# Mutations in a minibinder against FdhD

The surface covered by this 66-residue helical minibinder lay mainly on β-strands of the sulfur carrier protein FdhD from Oceanospirillales, extending onto neighbouring loops and helices. None of these binders was made or tested, and all structures and binding effects are predictions.

Target sequence: MPSSSDSFSGYQRQRFNRCREDQPTPTSEVTDTALLVEEIPLTISVNGIAYAVMMVTPVQLDAFVVGFARSEGIIEHINEVRDIVTQKAHSSMGIDSLSVDLVVSPRRLAQFKQRKQTHLGATGCGLCGIESLAQAMPELPLLPASEPIQLSILAPLRQQLSRFQVLGNQTGAVHAALLISPTGDPIICMEDIGRHNALDKIIGYALQHNIALHNHSVLMSSRCSTELVQKAVRVGLSRLIHLASPSTLAVQLAIHYGLTLIHLPKQDAPRIFAQTFKTHSTYAL

Starting binder: PSERMRDFLLMLHVYLEKFYPERNKEFVERFGLESDDKEALYKFIIDIYRETGDELIYFLIEMLLS

Predicted structure:
């Protein structure tokens, strides 16, 4: 853990001019302070080899990097992580940033290098660079059947998320992910300006604490995306629960992989999108 | 520029400063953190990819286009 003087808090204080209904324009006489969420560029490398750059909220970064590496397939187990080296930087343009080097075992590094070499050859520059990453969906294993979730677990979840949102309660501008046990107990809430980062933080926490995600649920404050579905499937998470309505595509993808996707409307019963209870062979006689 | 474009410019800047400092110097001079010129950025980034073969630079192109 870094010292208190070098730690990021996840938010910063920002002054603003408060607008008043009885004044035609804002004035500097009425200033106030708000807490705003931090958003900082992060570079990630694997044993010194650059891998990714993204915007993050700089809290729970060890969990984030581990979870990101897991969901990207760089690691499978926490014991493959030899070190996590974080460095602060301040750019020539006055931008605070972070770099993290994920040091993995020699065996995992060799596999990482081999996969990266293959990916480079397949995507080559010959496509003139106007290429979306809308390549065919990567092949993901289908999830094993999971237990149906009890309605008693779902009913209180919207309120439970708000009880755990430290940054959200202070700033109002973060995405949250709440890990929920098979028996419905909240385990931990992770927050980030990026919804995918919040899920990766959950994944990292699970790996660090040897929690298998089968029959677990993650409650997300955001809308479901196809990337969230893919991350959940890759790591064996059984259920995603969202406070916002999913798209048809997200639902179709979730059903295809056997992920249970749930929407919790404000003023209606939970909506569950899942394959009905079946094996891969209904004729396994 | 949009919030998405500003985030992109920030990510590109810190990556280039760490790994391609001479190209970051060119980036800062031509674009800075306020540019909205996707076409010029695309050409700039694709030139770096062609010069270096760095797949993360290719990923940044995909971010720009998405």
């Amino acid at each position: 853990m870094p010292s208190s003087s070098d730690s990021f808090s996840g938010y910063q204080r920002q002054r603003f001019n408060r607008c008043r209904e009885d004044q035609p324009t804002p004035t500097s006489e009425v200033t106030d302070t708000a807490l705003l969420v931090e958003e900082i560029p992060l570079t990630i490398s694997v044993n010194g080899i650059a891998y990714a750059v993204m915007m993050v909220t700089p809290v729970q970064l060890d969990a984030f990097v581990v979870g990101f590496a897991r969901s990207e397939g760089i690691i499978e187990h926490i014991n493959e992580v030899r070190d996590i080296v974080t460095q602060k930087a301040h750019s020539s343009m006055g931008i605070d940033s972070l770099s993290v080097d994920l040091v993995v075992s020699p065996r995992r590094l060799a596999q990482f290098k081999q996969r990266k070499q293959t990916h480079l050859g397949a995507t080559g520059c010959g496509l003139c660079g106007i290429e979306s990453l809308a390549q065919a969906m990567p092949e993901l294993p289908l999830l094993p059947a999971s237990e149906p979730i009890q309605l008693s677990i779902l009913a209180p979840l919207r309120q439970q998320l708000s009880r755990f949102q430290v940054l959200g309660n202070q700033t109002g501008a973060v995405h949250a992910a709440l890990l929920i046990s098979p028996t419905g107990d909240p385990i931990i809430c992770m927050e980030d300006i990026g919804r995918h980062n919040a899920l990766d933080k959950i994944i990292g926490y699970a790996l660090q604490h040897n929690i298998a995600l089968h029959n677990h649920s993650v409650l997300m404050s955001s809308r479901c995306s196809t990337e969230l579905v893919q991350k959940a499937v890759r790591v064996g998470l059984s259920r995603l629960i969202h406070l916002a309505s999913p798209s048809t595509l997200a639902v179709q993808l979730a059903i295809h992989y056997g992920l249970t996707l749930i929407h919790l409307p404000k003023q209606d019963a939970p909506r569950i999108f899942a394959q009905t209870f079946k094996t891969h062979s209904t004729y396994a006689l | 520029p949009s919030e998405r474009m500003r985030d992109f410019l920030l990510m590109l800047h810190v990556y280039l400063e760490k790994f391609y400092p001479e190209r970051n110097k060119e980036f800062v001079e031509r674009f800075g953190l306020e540019s909205d010129d996707k076409e010029a950025l695309y050409k700039f980034i694709i030139d770096i990819y062609r010069e270096t073969g760095d797949e993360l630079i290719y990923f940044l192109i995909e971010m720009l286009l998405s």

The binder's helix 1 lay across target strand residues P41, A50, V53, M55 and I95 and reached the loop carrying S92 and M93. Its helix 4 met target Y51, A52 and the region from L120 to L133. Each mutant was compared with its parent, the best design up to that point.

1. F8I changed a helix 1 phenylalanine that had no persistent contact with the target. In silico, the mutant's affinity was on par with the parent's, and F8 stayed. The isoleucine did not engage the target either, which probably explains the indifference. Binder L65 lost its contact with target I130 at no apparent cost.

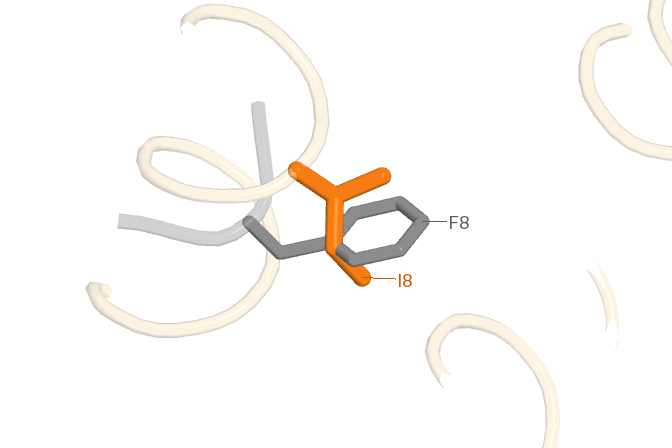
F8I, with the old side chain in gray and the new one in orange; target residues, blue in the close-ups, are too distant to appear here. Each close-up shows one of several predicted models, with close polar atoms joined by dashes; the discussion ignores those that don't recur across predictions.

2. L10I altered a helix 1 leucine that rested on target M55 and I95. The complex was predicted to form more readily, and this mutant became the parent. I10 kept target I95 and traded M55 for P41, while binder F19 gained target T43 and binder L65 left target I130. Branching closer to the backbone may have suited this hydrophobic patch better.

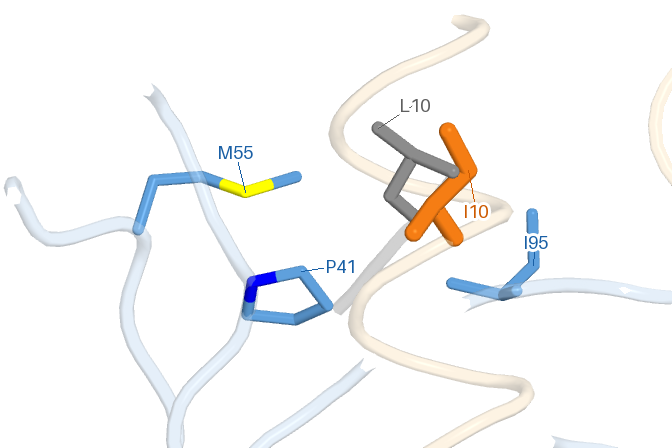
L10I with target P41, M55 and I95.

3. L33Q+E62L replaced a loop leucine lying against target M93 and I95 and a helix 4 glutamate touching target L127. The pair weakened predicted binding and was dropped. Q33 held no steady contact, L62 met target L133, and binder Y49 gained a hydrogen bond to target T123. Removing the nonpolar cover from M93 and I95 is a plausible cause, although neither mutation was examined alone.

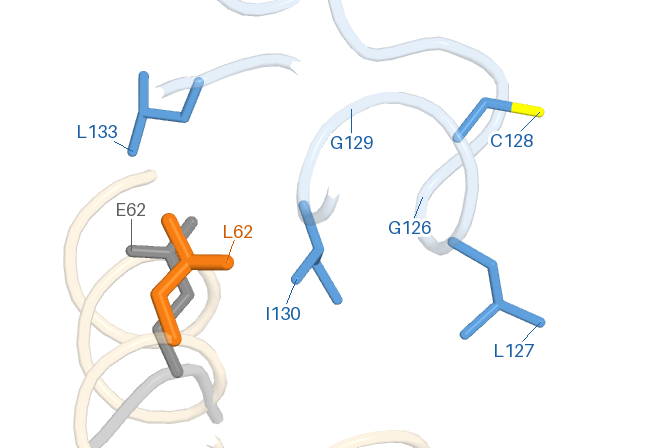
E62L with target L127, I130 and L133.

4. R50K+F59R changed positions in helices 3 and 4, neither of which consistently touched the target in this parent. The models indicated that the pair likely favored complex formation, and both mutations were carried forward. K50 stayed out of the interface, while R59 just grazed target E72. A positive charge near that carboxylate could have helped, but the contact was marginal and the gain cannot be assigned to either mutation.

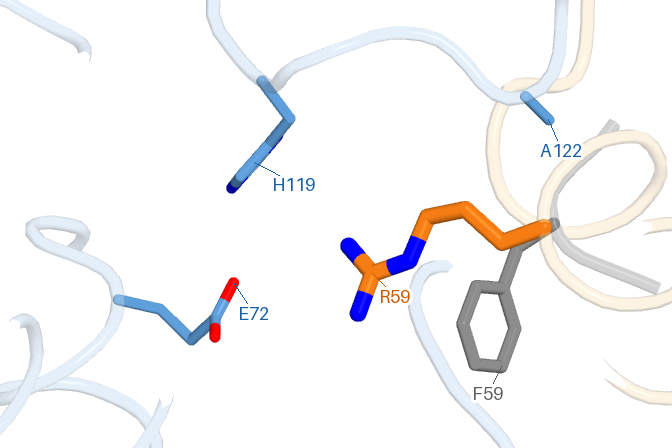
F59R with target E72, H119 and A122.

5. Y15K replaced the helix 1 tyrosine that covered target A50, A52 and V53. The computed effect on binding was strongly negative, and Y15 was retained. The mutant could not be placed reliably on the target, so its contacts are unknown. Those small nonpolar side chains presumably offered a good bed for a flat ring and a poor one for a flexible, charged lysine.

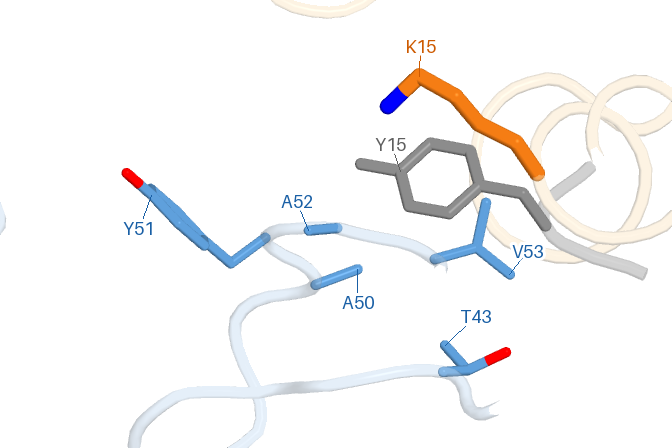
Y15K with target A50, A52 and V53.

6. E62S shortened a helix 4 glutamate that by now had no stable partner on the target. Binding was expected to stay level with the parent, which was kept. The serine found no partner either, although binder K18 picked up target S99. Position 62 seemed to contribute little in this background.

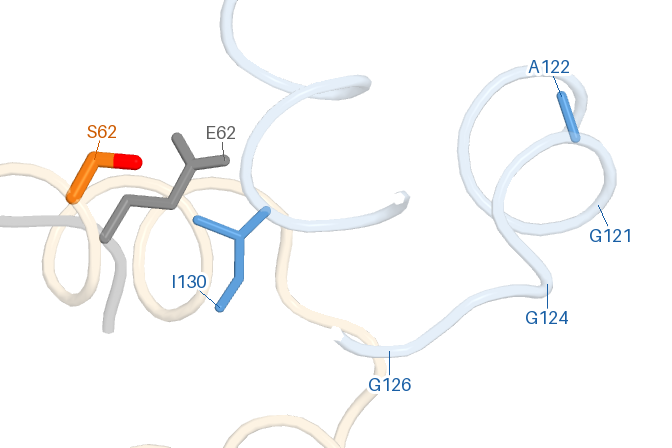
E62S with target A122, G126 and I130.

7. E55Y exchanged another helix 4 glutamate that lacked a lasting target contact. The modelled affinity matched the parent's, and the mutation was left behind. Y55 leaned on target H119, but the added ring contact brought no evident benefit, perhaps because it lay at the margin of the interface.

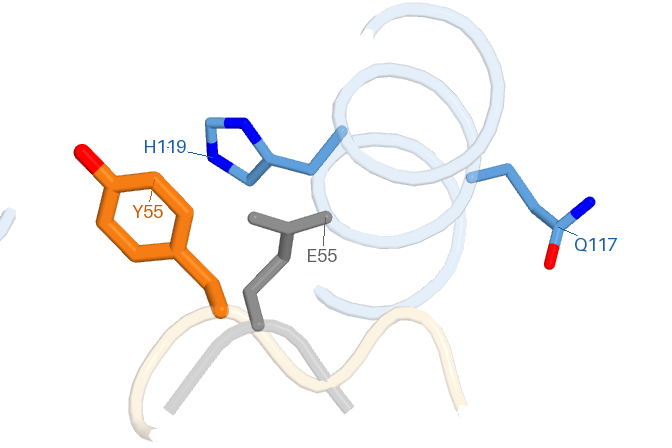
E55Y with target Q117 and H119.

8. Y15W enlarged the helix 1 ring that sat over target A50, A52 and V53. The complex was predicted to form about as readily as before, so tyrosine stayed. Of those partners W15 kept only V53, which binder L56 lost, while binder K18 and Y58 gained target S99 and H119, respectively. Set beside the lysine result, this suggested that the patch could accept either aromatic side chain with some repacking.

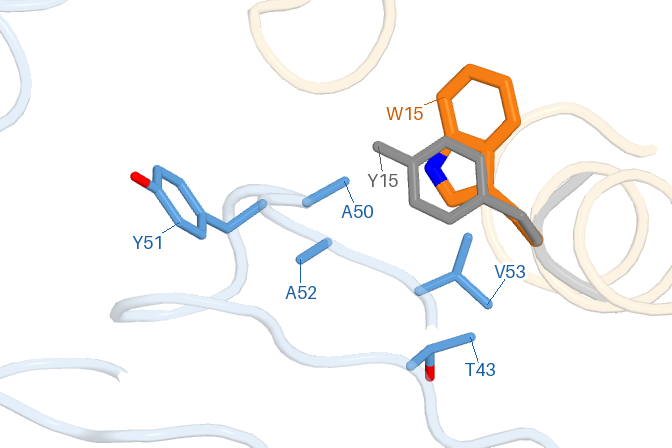
Y15W with target A50, A52 and V53.

9. H13S+R59Q replaced a helix 1 histidine, which hydrogen-bonded to target S91 and lay against S91 and M93, together with the arginine near target E72. The pair weakened binding in the models and was not kept. S13 only brushed target M93 and I95, and Q59 made no steady contact. Binder E17 also lost a hydrogen bond to target S92, and binder I10 left target P41. Serine was probably too short to do the histidine's job, though losing the charge at binder position 59 may also have mattered.

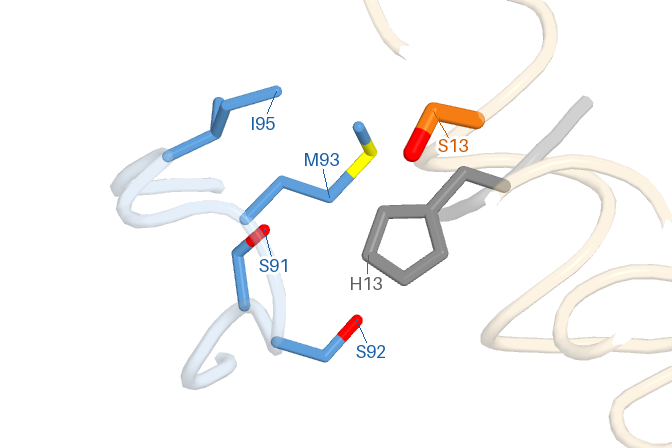
H13S with target S91, S92, M93 and I95.

10. E17Y changed a helix 1 glutamate that touched target S91 and hydrogen-bonded to both the backbone and side chain of S92. By prediction, the mutation likely disfavored complex formation, and E17 remained. Y17 lay against both serines and bonded instead to the backbone of target H90. Binder N24 gained a hydrogen bond to target S92, while binder I10 lost target I95. The new bonds apparently did not replace a carboxylate's hold on that loop.

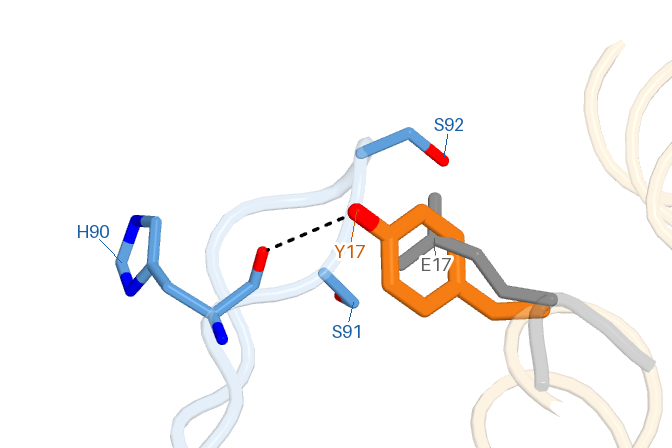
E17Y with target H90, S91 and S92.

11. H13L+R59M put nonpolar side chains in place of the histidine on target S91 and M93 and the arginine beside target E72. The predicted effect on binding was strongly negative, and the parent stood. L13 kept target M93 but lost S91, and M59 had no regular partner. Binder E17 again lost a hydrogen bond to target S92, and binder V14 came off target I95. Hydrophobic contact alone seemed a poor substitute for histidine, although the second mutation could share the blame.

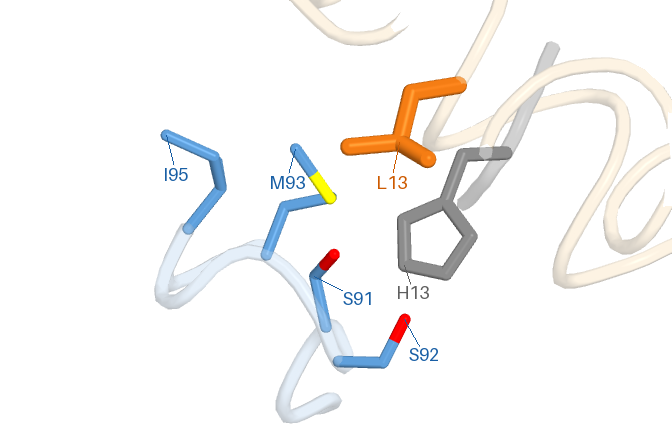
H13L with target S91, S92, M93 and I95.

12. Y58F removed the hydroxyl from a helix 4 tyrosine with no sustained target contact. Binding was expected to remain at the parent's level, and Y58 was kept. F58 skimmed target T123, which binder Y49 also reached, while binder Y15 lost target A52. The hydroxyl appeared dispensable in this parent.

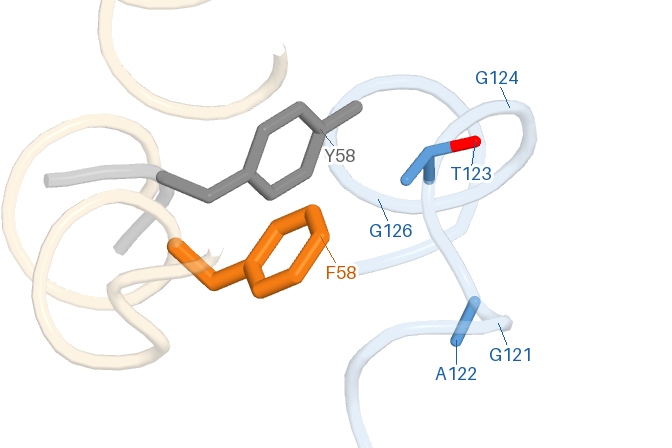
Y58F with target A122, T123 and G126.

13. V14Y introduced a large ring where a helix 1 valine nestled among target P41, I95 and S97. In silico, affinity declined sharply relative to the parent, and the mutant was discarded. No trustworthy bound arrangement emerged. The likeliest reading is steric, with too little room between the helix and the target's strands for a tyrosine.

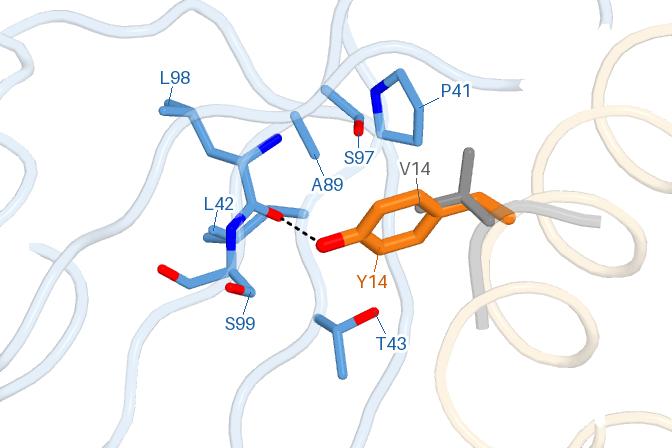
V14Y with target P41, T43, S97 and S99.

14. H13F+Y58F placed phenylalanines at the histidine bonded to target S91 and at the disengaged helix 4 tyrosine. The complex was predicted to form less readily, and neither mutation was kept. F13 touched target S91, M93 and I95 without the hydrogen bond, and F58 met target G126, I130 and L133. Binder V14 and V28 lost target I95 and M93, respectively. Because Y58F alone had been neutral, H13F was the probable cause, consistent with a need for the polar imidazole.

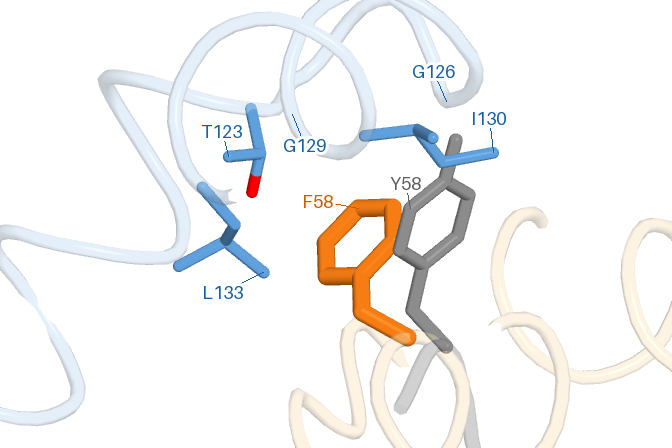
Y58F with target G126, I130 and L133, the old binder superimposed on the new pose.

15. L56G removed a helix 4 side chain that rested on target A52 and V53. It greatly improved predicted binding, and the mutant became the parent. G56 formed a backbone-to-backbone hydrogen bond with target Y51, while binder E55, R59 and K18 gained target Y51, A52 and S99, respectively. Glycine usually costs a helix some stability, but here it probably let the main chain approach a strand that leucine had held at a distance.

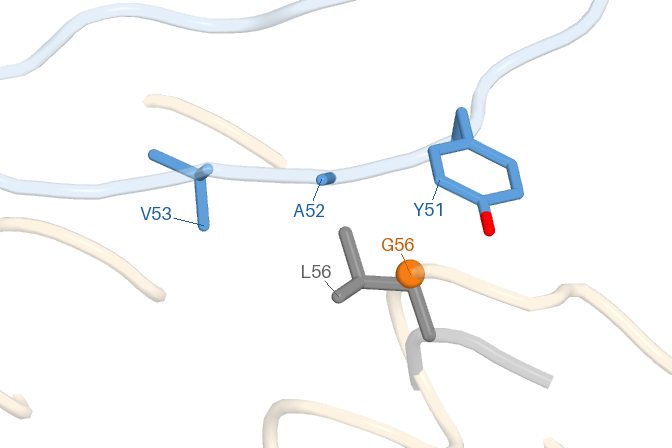
L56G with target Y51, A52 and V53.

16. R4K+Y15K changed two helix 1 residues, an arginine outside the interface and the tyrosine still covering target A50, A52 and V53. The computed effect on binding was negative, and the pair was dropped. K15 retained only V53, and binder R59 and L65 lost target A52 and I130, respectively. New contacts, including a salt bridge from binder E55 to target R115, did not compensate. Given the earlier result for Y15K alone, loss of the ring was the likely cause.

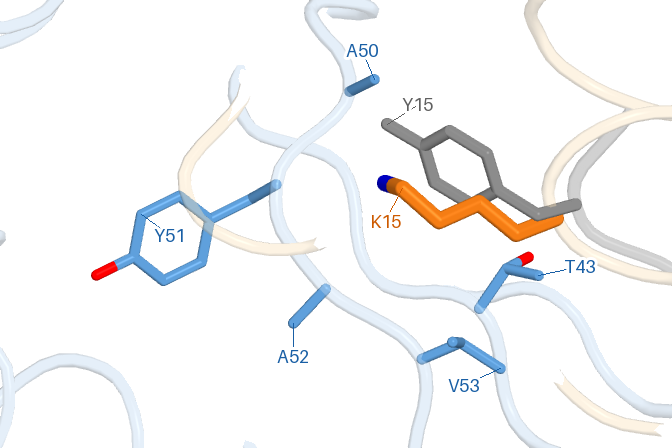
Y15K with target T43, A50, A52 and V53.

17. Y58N replaced the helix 4 tyrosine, which in this parent lay against target H119. Binding was expected to fall far below the parent's, and Y58 stayed. N58 made only glancing contact with target H119 and L133, and binder R59 lost target A52. Since phenylalanine had been tolerated, albeit in an earlier parent, the ring probably mattered more than the hydroxyl.

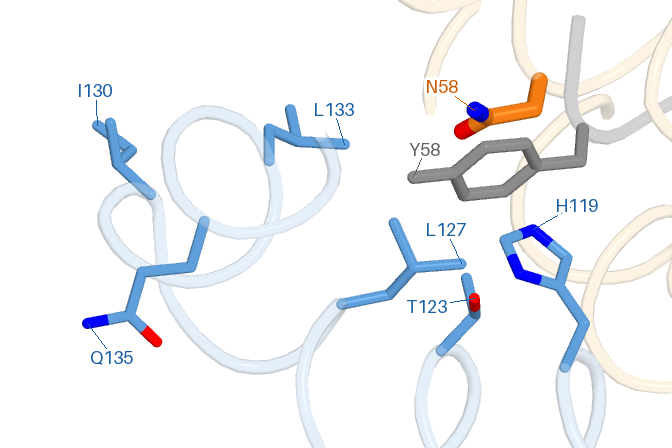
Y58N with target H119, L127, I130 and L133.

The best design overall was mutant 15, which carried L10I+R50K+L56G+F59R and was predicted to bind far better than the starting binder. Its interface was modelled with confidence, with binder R59 lying against target A52 and F68 and forming a salt bridge to E72.

Final binder: PSERMRDFLIMLHVYLEKFYPERNKEFVERFGLESDDKEALYKFIIDIYKETGDEGIYRLIEMLLS

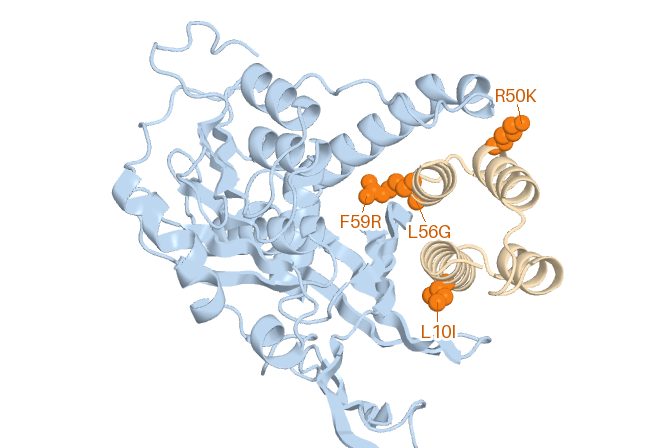
The whole final complex, with the target in pale blue, the binder in pale orange and the side chains that differ from the start as orange spheres.

The predictions favor a binder whose helix 1 fits closely against the target's strands. That means isoleucine over leucine at binder position 10, a compact valine at 14, and an aromatic ring at 15 over target A50, A52 and V53. Binder M11 also lay on target V53, M54 and M55, though it was never varied. At target S91 and S92, the models favor the hydrogen bonds of binder H13 and E17, probably with a nonpolar residue at binder position 33 to cover target M93 and I95.

On the binder's helix 4, they favor glycine at 56 for the backbone bond to target Y51, a ring at 58 and, less certainly, arginine at 59 facing target E72. The single mutations at binder positions 8, 55 and 62 made little predicted difference. The changes to avoid are a bulky ring at 14, lysine at 15, a small polar residue at 58, and substitutions that give up the hydrogen bonds made by H13 and E17.